Designing a nanobody against a tail assembly chaperone

The starting design is a nanobody of 119 residues, modelled against helices and a neighboring stretch of strand and loop on a tail assembly chaperone. All structures and binding outcomes here are computational predictions, not measurements.

Target sequence: MSDPKDHIEIKQDGETREIFMSFGLLNEITTMMGEPATAASVYFAPELRERVLLAALHQRSKTGKIQELLASLDDVDISISDMEELLAWEVDHAIGFFARSMERVVKTKGALEDLTRGASSLIGSQGSASKKQSSGR

Starting nanobody: EVQLLESGGGLVQPGGSLRLSCAASGRKLLMFDVAWFRQAPGKERELVSEIIGYDNTNYADSVKGRFTISRDNSKNTLYLQMNSLKPEDTAVYYCNAKIPYSDKDFNYWGQGTLVTVSS

Structure prediction before any mutation:
């Protein structure tokens, strides 16, 4: 699966607008979706879909700071095609984040389990107190 | 540019119920993380309940099972249903709306509504 682009171009009110996936925007949309299993529900939950789209469409500074809130999707002239592409781009970013996060968790858990096994083996070879317990199995 | 107006506070006996409302204007509440906070005299303001993201609700341990937060996006109003009220619930209750993962310039508070639970 290829990673989504860092930016998307749309036509808004007759002008080309470039929107970047900032860390702030990514955190906002992933919090709205909650977990990977619910990410697809964005397409079918009208209020969630609206909130996800609005998050990307607020006016932002060059550093990504929100400067002005867009009150309603009805306040901008954006084609249905561009809205659909924007939503898909946001969803792809969120899913990519969830997938990378899960990969790191699995990797960390595996390393911790290896260290725990090593420590248990070391403790077992040192501690006869565990032996006393195990004589009863 | 978001204005929040709480209502529904009052005097109630222990074991009673109240429903707080927070009417929002200027922007749709659905774009915000929303919360109820409370502040008793001489104490710090504390989180009572919140809706984060789409529908992720959280409650302070002291109110869990007794209070219910809800949001009606069609009325642009946040609610707190408070049941089985105790004297320790006495406080000024504040409505809060903020944009998650943005700067603090978009963190709005109401003026508060007083809840007194007294026998």
């Amino acid at each position: 699966m290829s990673d989504p682009k860092d930016h998307i171009e749309i036509k808004q009110d007759g002008e080309t607008r470039e929107i970047f996936m900032s860390f702030g925007l990514l955190n906002e949309i992933t919090t709205m979706m909650g977990e990977p299993a619910t990410a697809a529900s964005v397409y079918f939950a009208p209020e969630l879909r609206e909130r996800v789209l609005l998050a990307a469409l607020h006016q932002r500074s060059k550093t990504g700071k929100i400067q002005e809130l867009l009150a309603s999707l009805d306040d901008v002239d954006i084609s249905i095609s561009d809205m659909e592409e924007l939503l898909a781009w946001e969803v792809d970013h969120a899913i990519g984040f969830f997938a990378r996060s899960m990969e790191r968790v699995v990797k960390t858990k595996g390393a911790l389990e290896d260290l725990t096994r090593g420590a248990s083996s070391l403790i077992g070879s040192q501690g006869s107190a565990s032996k006393k317990q195990s004589s009863g199995r | 540019e978001v204005q929040l107006l709480e209502s529904g506070g009052g005097l109630v006996q222990p074991g009673g119920s109240l429903r707080l409302s927070c009417a929002a204007s200027g922007r749709k509440l659905l774009m915000f993380d929303v919360a109820w906070f409370r502040q008793a005299p001489g104490k710090e303001r504390e989180l009572v309940s919140e809706i984060i993201g789409y529908d992720n609700t959280n409650y302070a341990d002291s109110v869990k099972g007794r209070f219910t937060i809800s949001r009606d996006n069609s009325k642009n109003t946040l609610y707190l249903q408070m049941n089985s009220l105790k004297p320790e619930d006495t406080a000024v209750y504040y409505c809060n709306a903020k944009i998650p993962y943005s700067d603090k310039d978009f963190n709005y508070w109401g003026q508060g509504t007083l809840v007194t639970v007294s026998s």

Numbering is sequential along each chain, not by antibody convention. The binder's CDR1 forms salt bridges from K28 to target E50 and from D33 to target R51. In CDR2, Y54 rests on target E47 and L48. CDR3 lies along target K65, I66, Q67 and L69, and reaches the helix bearing G24 and E28. Mutations always refer to the binder.

1. What do K98->E, Y101->F and D103->V do together in CDR3? The modelled interaction gets weaker. Originally, binder Y101 lies against target G24, N27 and E28, and D103 against target K65, while K98 has no stable partner. The variant cannot be placed reliably, so the loss cannot be traced to any one mutation.

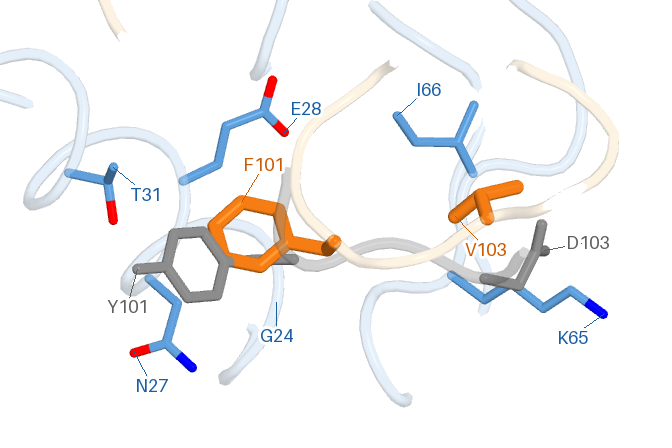
Y101->F and D103->V near target G24, N27, E28 and K65, with old side chains gray, new ones orange and target residues blue. These views use one predicted model apiece and draw its polar contacts as dashes; the text counts only contacts that most of the models share.

2. How does K28->Y in CDR1 fare? It is strongly disfavored by the calculation. The lysine forms a salt bridge with target E50, which a neutral tyrosine cannot reproduce, and no dependable binding position emerges. The charge pair probably helps anchor the loop.

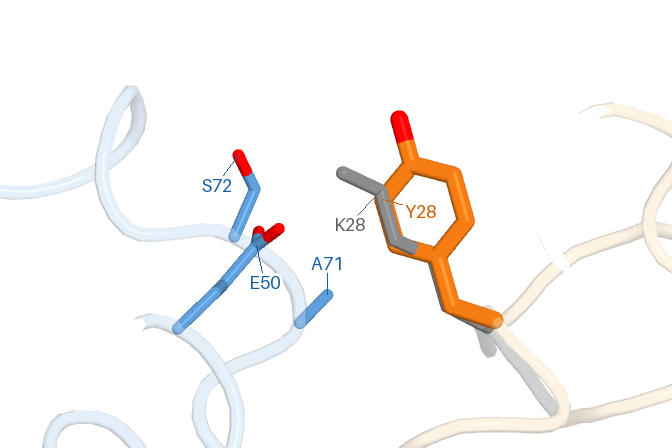
K28->Y with target E50, A71 and S72.

3. What happens with F32->A, also in CDR1? Predicted affinity decreases sharply, and the variant's placement is uncertain. The phenylalanine touches target L69, and its backbone hydrogen-bonds to target R51. Alanine keeps the same backbone atoms, so the likely problem is lost side-chain bulk, which may support the loop's shape.

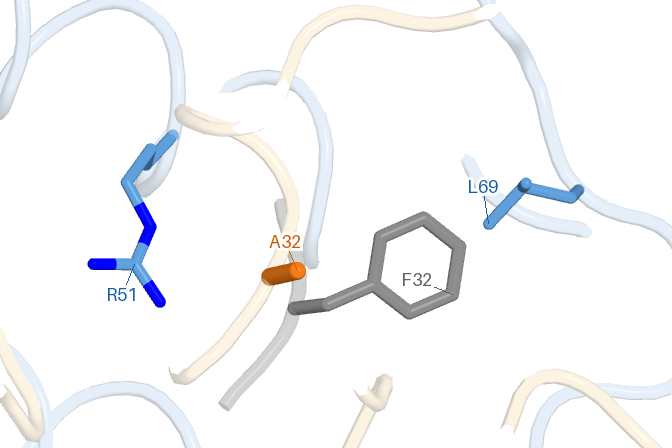
F32->A with target R51 and L69.

4. Does Y108->R, at the end of CDR3, make a difference? It is predicted to be tolerated, with little change. The tyrosine only grazes target L69, and the arginine finds no lasting partner. Binder D103 gains a hydrogen bond to target Q67, while CDR1 loses some packing on target L69 and A71. The starting design remains the best design so far.

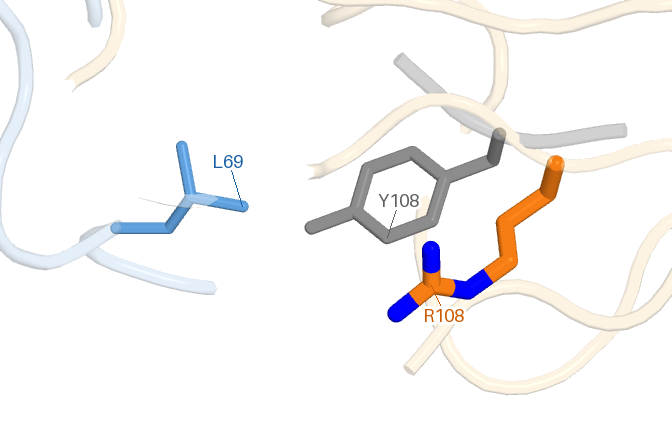
Y108->R with target L69.

5. What about R27->V in CDR1 with P100->K in CDR3? Predicted affinity stays about level, and neither is kept. The short valine only brushes target L69 and A71, where the arginine rests, and the lysine gives up the proline's contact with target E28. New hydrogen bonds, from binder K28 to the target A71 backbone and from binder Y101 to target H58, may compensate.

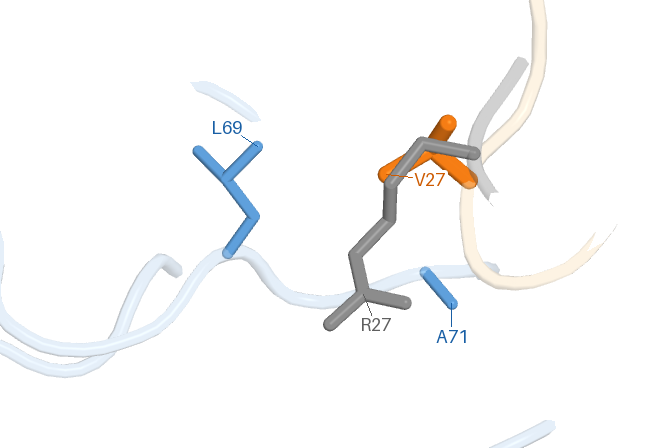
R27->V with target L69 and A71.

6. How do R27->M and F32->E perform together in CDR1? They bring a predicted loss. Both original side chains touch target L69, and the variant has no trustworthy pose to compare. A charged glutamate may be a poor substitute for the nonpolar ring, though the methionine's share is unknown.

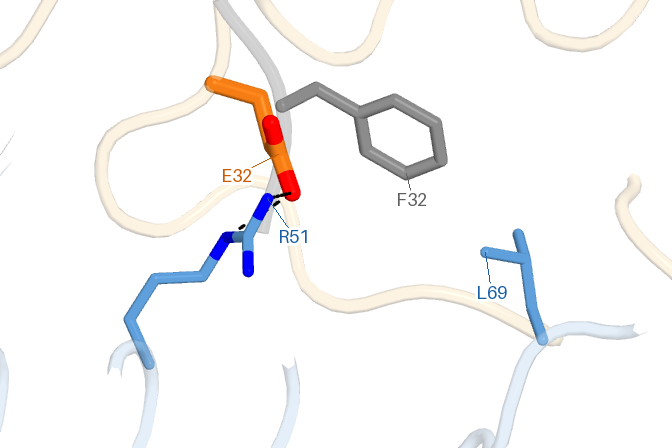
F32->E with target R51 and L69.

7. What does R27->W do on its own? The modelled interaction gets stronger, making this the best design so far. Like the arginine, tryptophan sits against target L69 and A71, and its broad ring plausibly covers these nonpolar residues better. The gain comes even though binder F32 loses contact with target L69, and binder F106 with target I66.

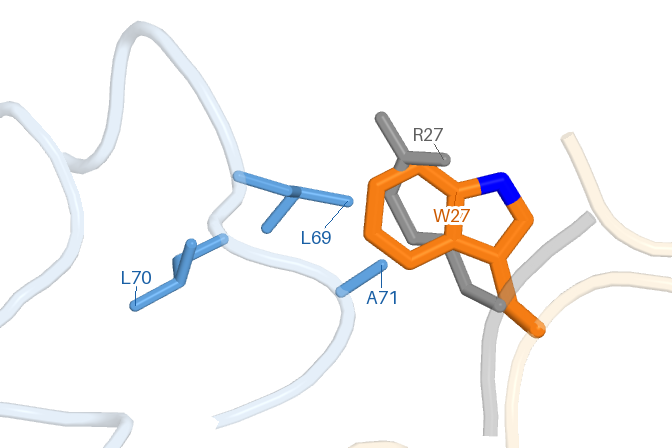
R27->W with target L69, L70 and A71.

8. With W27 in place, what is the effect of D103->Q in CDR3? Predicted affinity increases, and the mutation is carried forward. In the W27 design, the aspartate has a salt bridge to target K65 and a backbone hydrogen bond to target I66; the glutamine makes no consistent contact. However, binder D105 now pairs with K65, binder M31 meets target L54, and binder F32 returns to target L69. The benefit may come from this rearrangement.

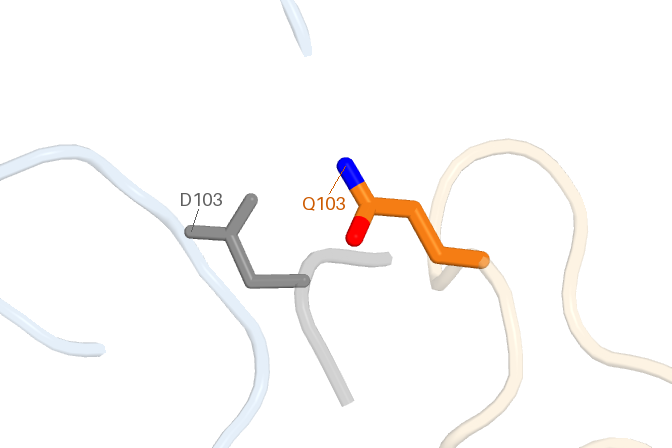
D103->Q, with the old binder laid onto the new pose and no target residue close enough to draw.

9. Next, what comes of L30->F and V34->E in CDR1, with Y101->E in CDR3? The combination is favored by the calculation and becomes the best design so far. Binder F30 lies on target E47 and E50 and retains the backbone bond to target R51. Position 34 has no regular target contact before or after. Binder E101 trades the tyrosine's packing on target N27 and E28 for G24 and I66, and forms a salt bridge with target R60, although it sits near the like-charged E28. Binder N56 also gains a hydrogen bond to the target T31 backbone. No single mutation can take the credit.

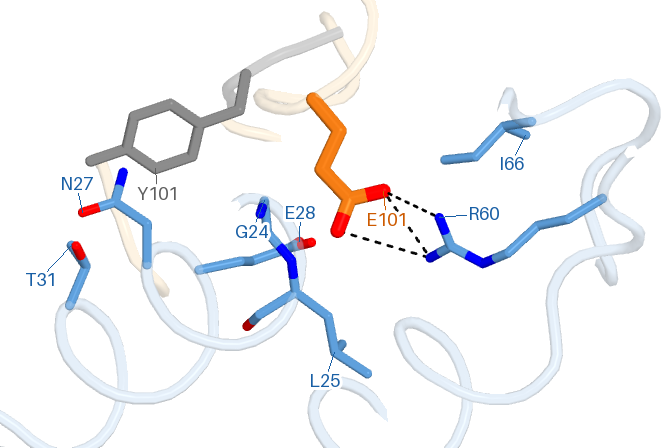
Y101->E with target G24, N27, E28, R60 and I66.

10. How does G53->N in CDR2 turn out? It is predicted to be very damaging. The glycine lightly touches target T31, M32 and R51. Asparagine presses on T31, and binder N56 loses its bond to that residue's backbone. There may be little room for a side chain here, or the loop may need glycine's backbone freedom.

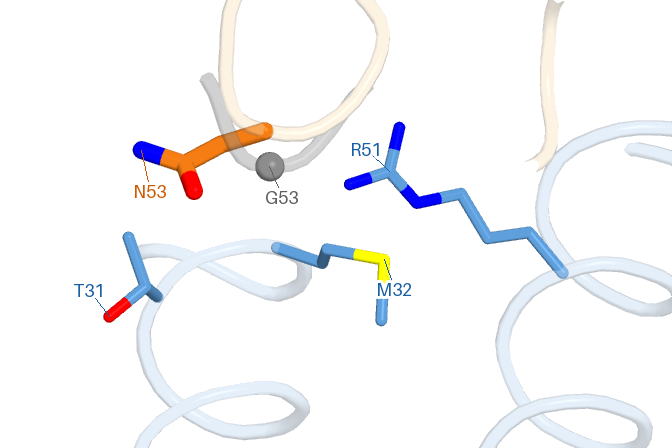
G53->N with target T31, M32 and R51.

11. What follows from F106->H in CDR3? The modelled interaction gets much weaker. Phenylalanine spans target I66, Q67 and L69, whereas histidine keeps only L69, and binder W27 loses a contact with target L70. A smaller, more polar ring seems less suited to this largely nonpolar patch.

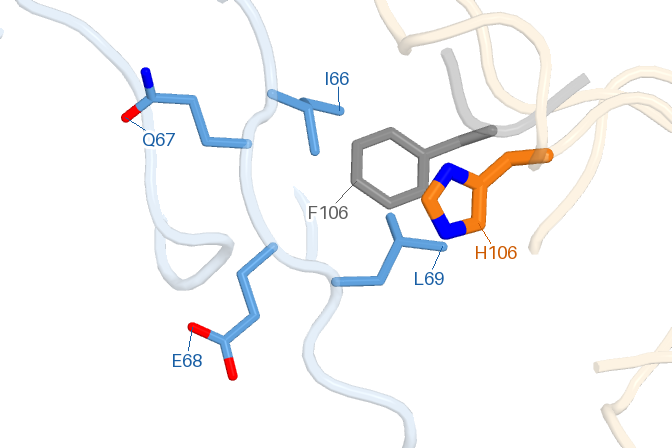
F106->H with target I66, Q67, E68 and L69.

12. What is the result of N96->S with Q103->D, both in CDR3? There is a large predicted loss. Neither residue at position 96 holds a target contact. The restored aspartate only skims target K65, and binder F106 comes away from target I66 and Q67. This agrees with the earlier preference for glutamine, but the serine could also disturb the base of the loop.

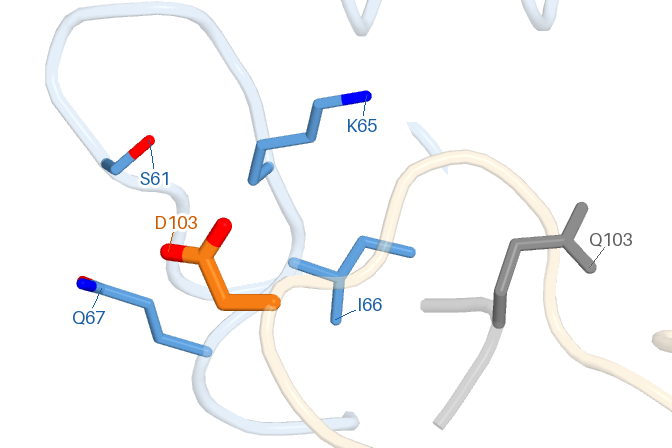
Q103->D with target K65, I66 and Q67, the old binder laid onto the new pose.

13. How does the design respond to F30->K and F32->D in CDR1, plus D105->W in CDR3? Predicted affinity decreases steeply, and the modelled placement becomes unreliable. Beforehand, both phenylalanines bond to target R51 through their backbones, while their rings meet target E47, E50 and L69. Binder D105 is at the fringe of target K65. Replacing the rings with charges may unsettle CDR1, but the tryptophan could contribute too.

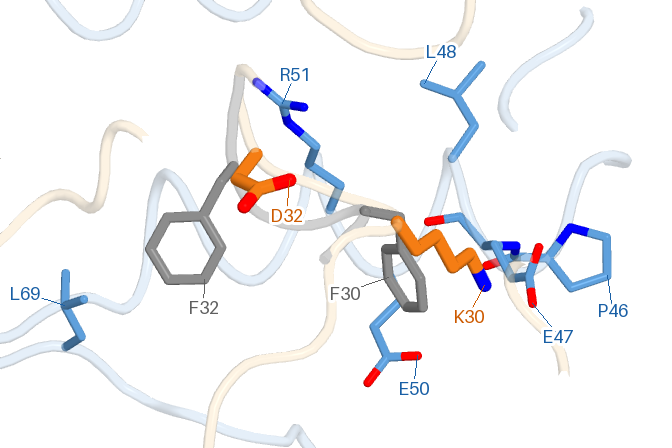
F30->K and F32->D with target E47, E50, R51 and L69, the variant laid onto the earlier design's pose.

14. What do M31->I in CDR1 and Y54->F in CDR2 bring? They give a predicted gain, and both are kept. Like the methionine, isoleucine makes only light contact around target L54 and A71. Phenylalanine preserves the tyrosine's packing on target E47 and L48 but lacks its hydrogen bond to E47. That bond appears dispensable, though the contacts do not explain the improvement.

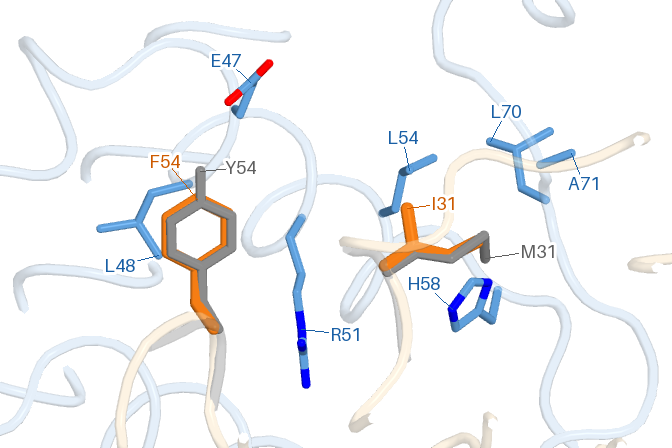
Y54->F and M31->I with target E47, L48, R51, L54 and A71.

15. What happens when F32->M in CDR1 accompanies E101->N in CDR3? The pair is predicted to be advantageous and is retained. Methionine keeps the backbone bond to target R51 and remains bulky and nonpolar. Position 101 moves from target G24, its contact in the preceding design, to pack on target K65 and hydrogen-bond to the backbones of target G64 and I66. Binder S102 also bonds to the I66 backbone, while binder I31 and F54 gain packing on target A71 and R51, respectively. Closer pairing with the target strand may explain the gain, but neither mutation is tested alone.

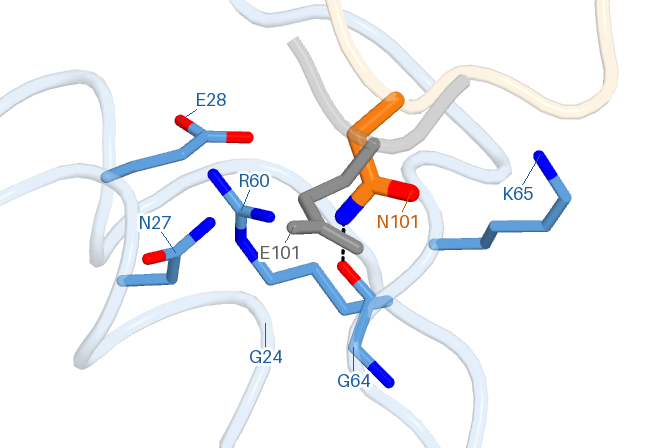
E101->N with target G24, E28, R60, G64 and K65.

This last variant is the best overall, with a confidently modelled interface and much higher predicted affinity than the start. It carries R27->W, L30->F, M31->I, F32->M, V34->E, Y54->F, Y101->N and D103->Q.

Final nanobody: EVQLLESGGGLVQPGGSLRLSCAASGWKLFIMDEAWFRQAPGKERELVSEIIGFDNTNYADSVKGRFTISRDNSKNTLYLQMNSLKPEDTAVYYCNAKIPNSQKDFNYWGQGTLVTVSS

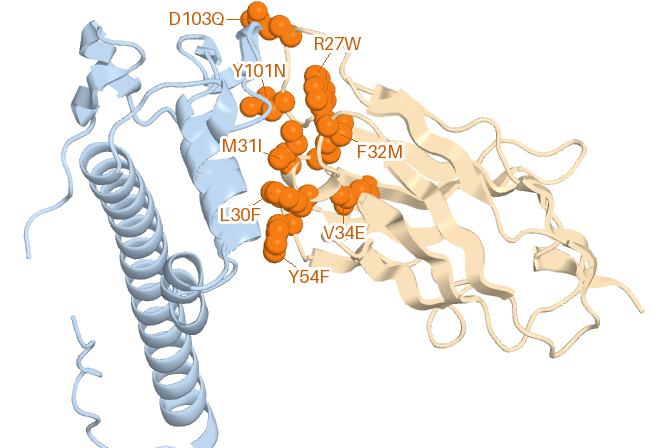
The final complex, with the target pale blue, the binder pale orange and side chains that differ from the start as orange spheres.

What does this target want from a binder? The predictions favor nonpolar cover for target L69 and A71, especially from binder W27 and F106, supported by I31 and I99. At the charged helix, the favored designs keep binder K28 opposite target E50, D33 opposite target R51, and backbone bonds to R51 from positions 30 and 32. Large nonpolar side chains suit both those positions, and an aromatic ring at 54 covers target E47 and L48. Along target G64 to Q67, the favored design uses neutral polar residues, N101, S102 and Q103, that hydrogen-bond to the target backbone, although Q103 does so only in the final model.

The calculations argue against tyrosine at binder position 28, alanine at 32, replacing G53 with asparagine, and histidine at 106. Aspartate at 103 is also disfavored relative to glutamine. Acidic residues at 32 look unpromising, but that evidence comes only from combined mutations.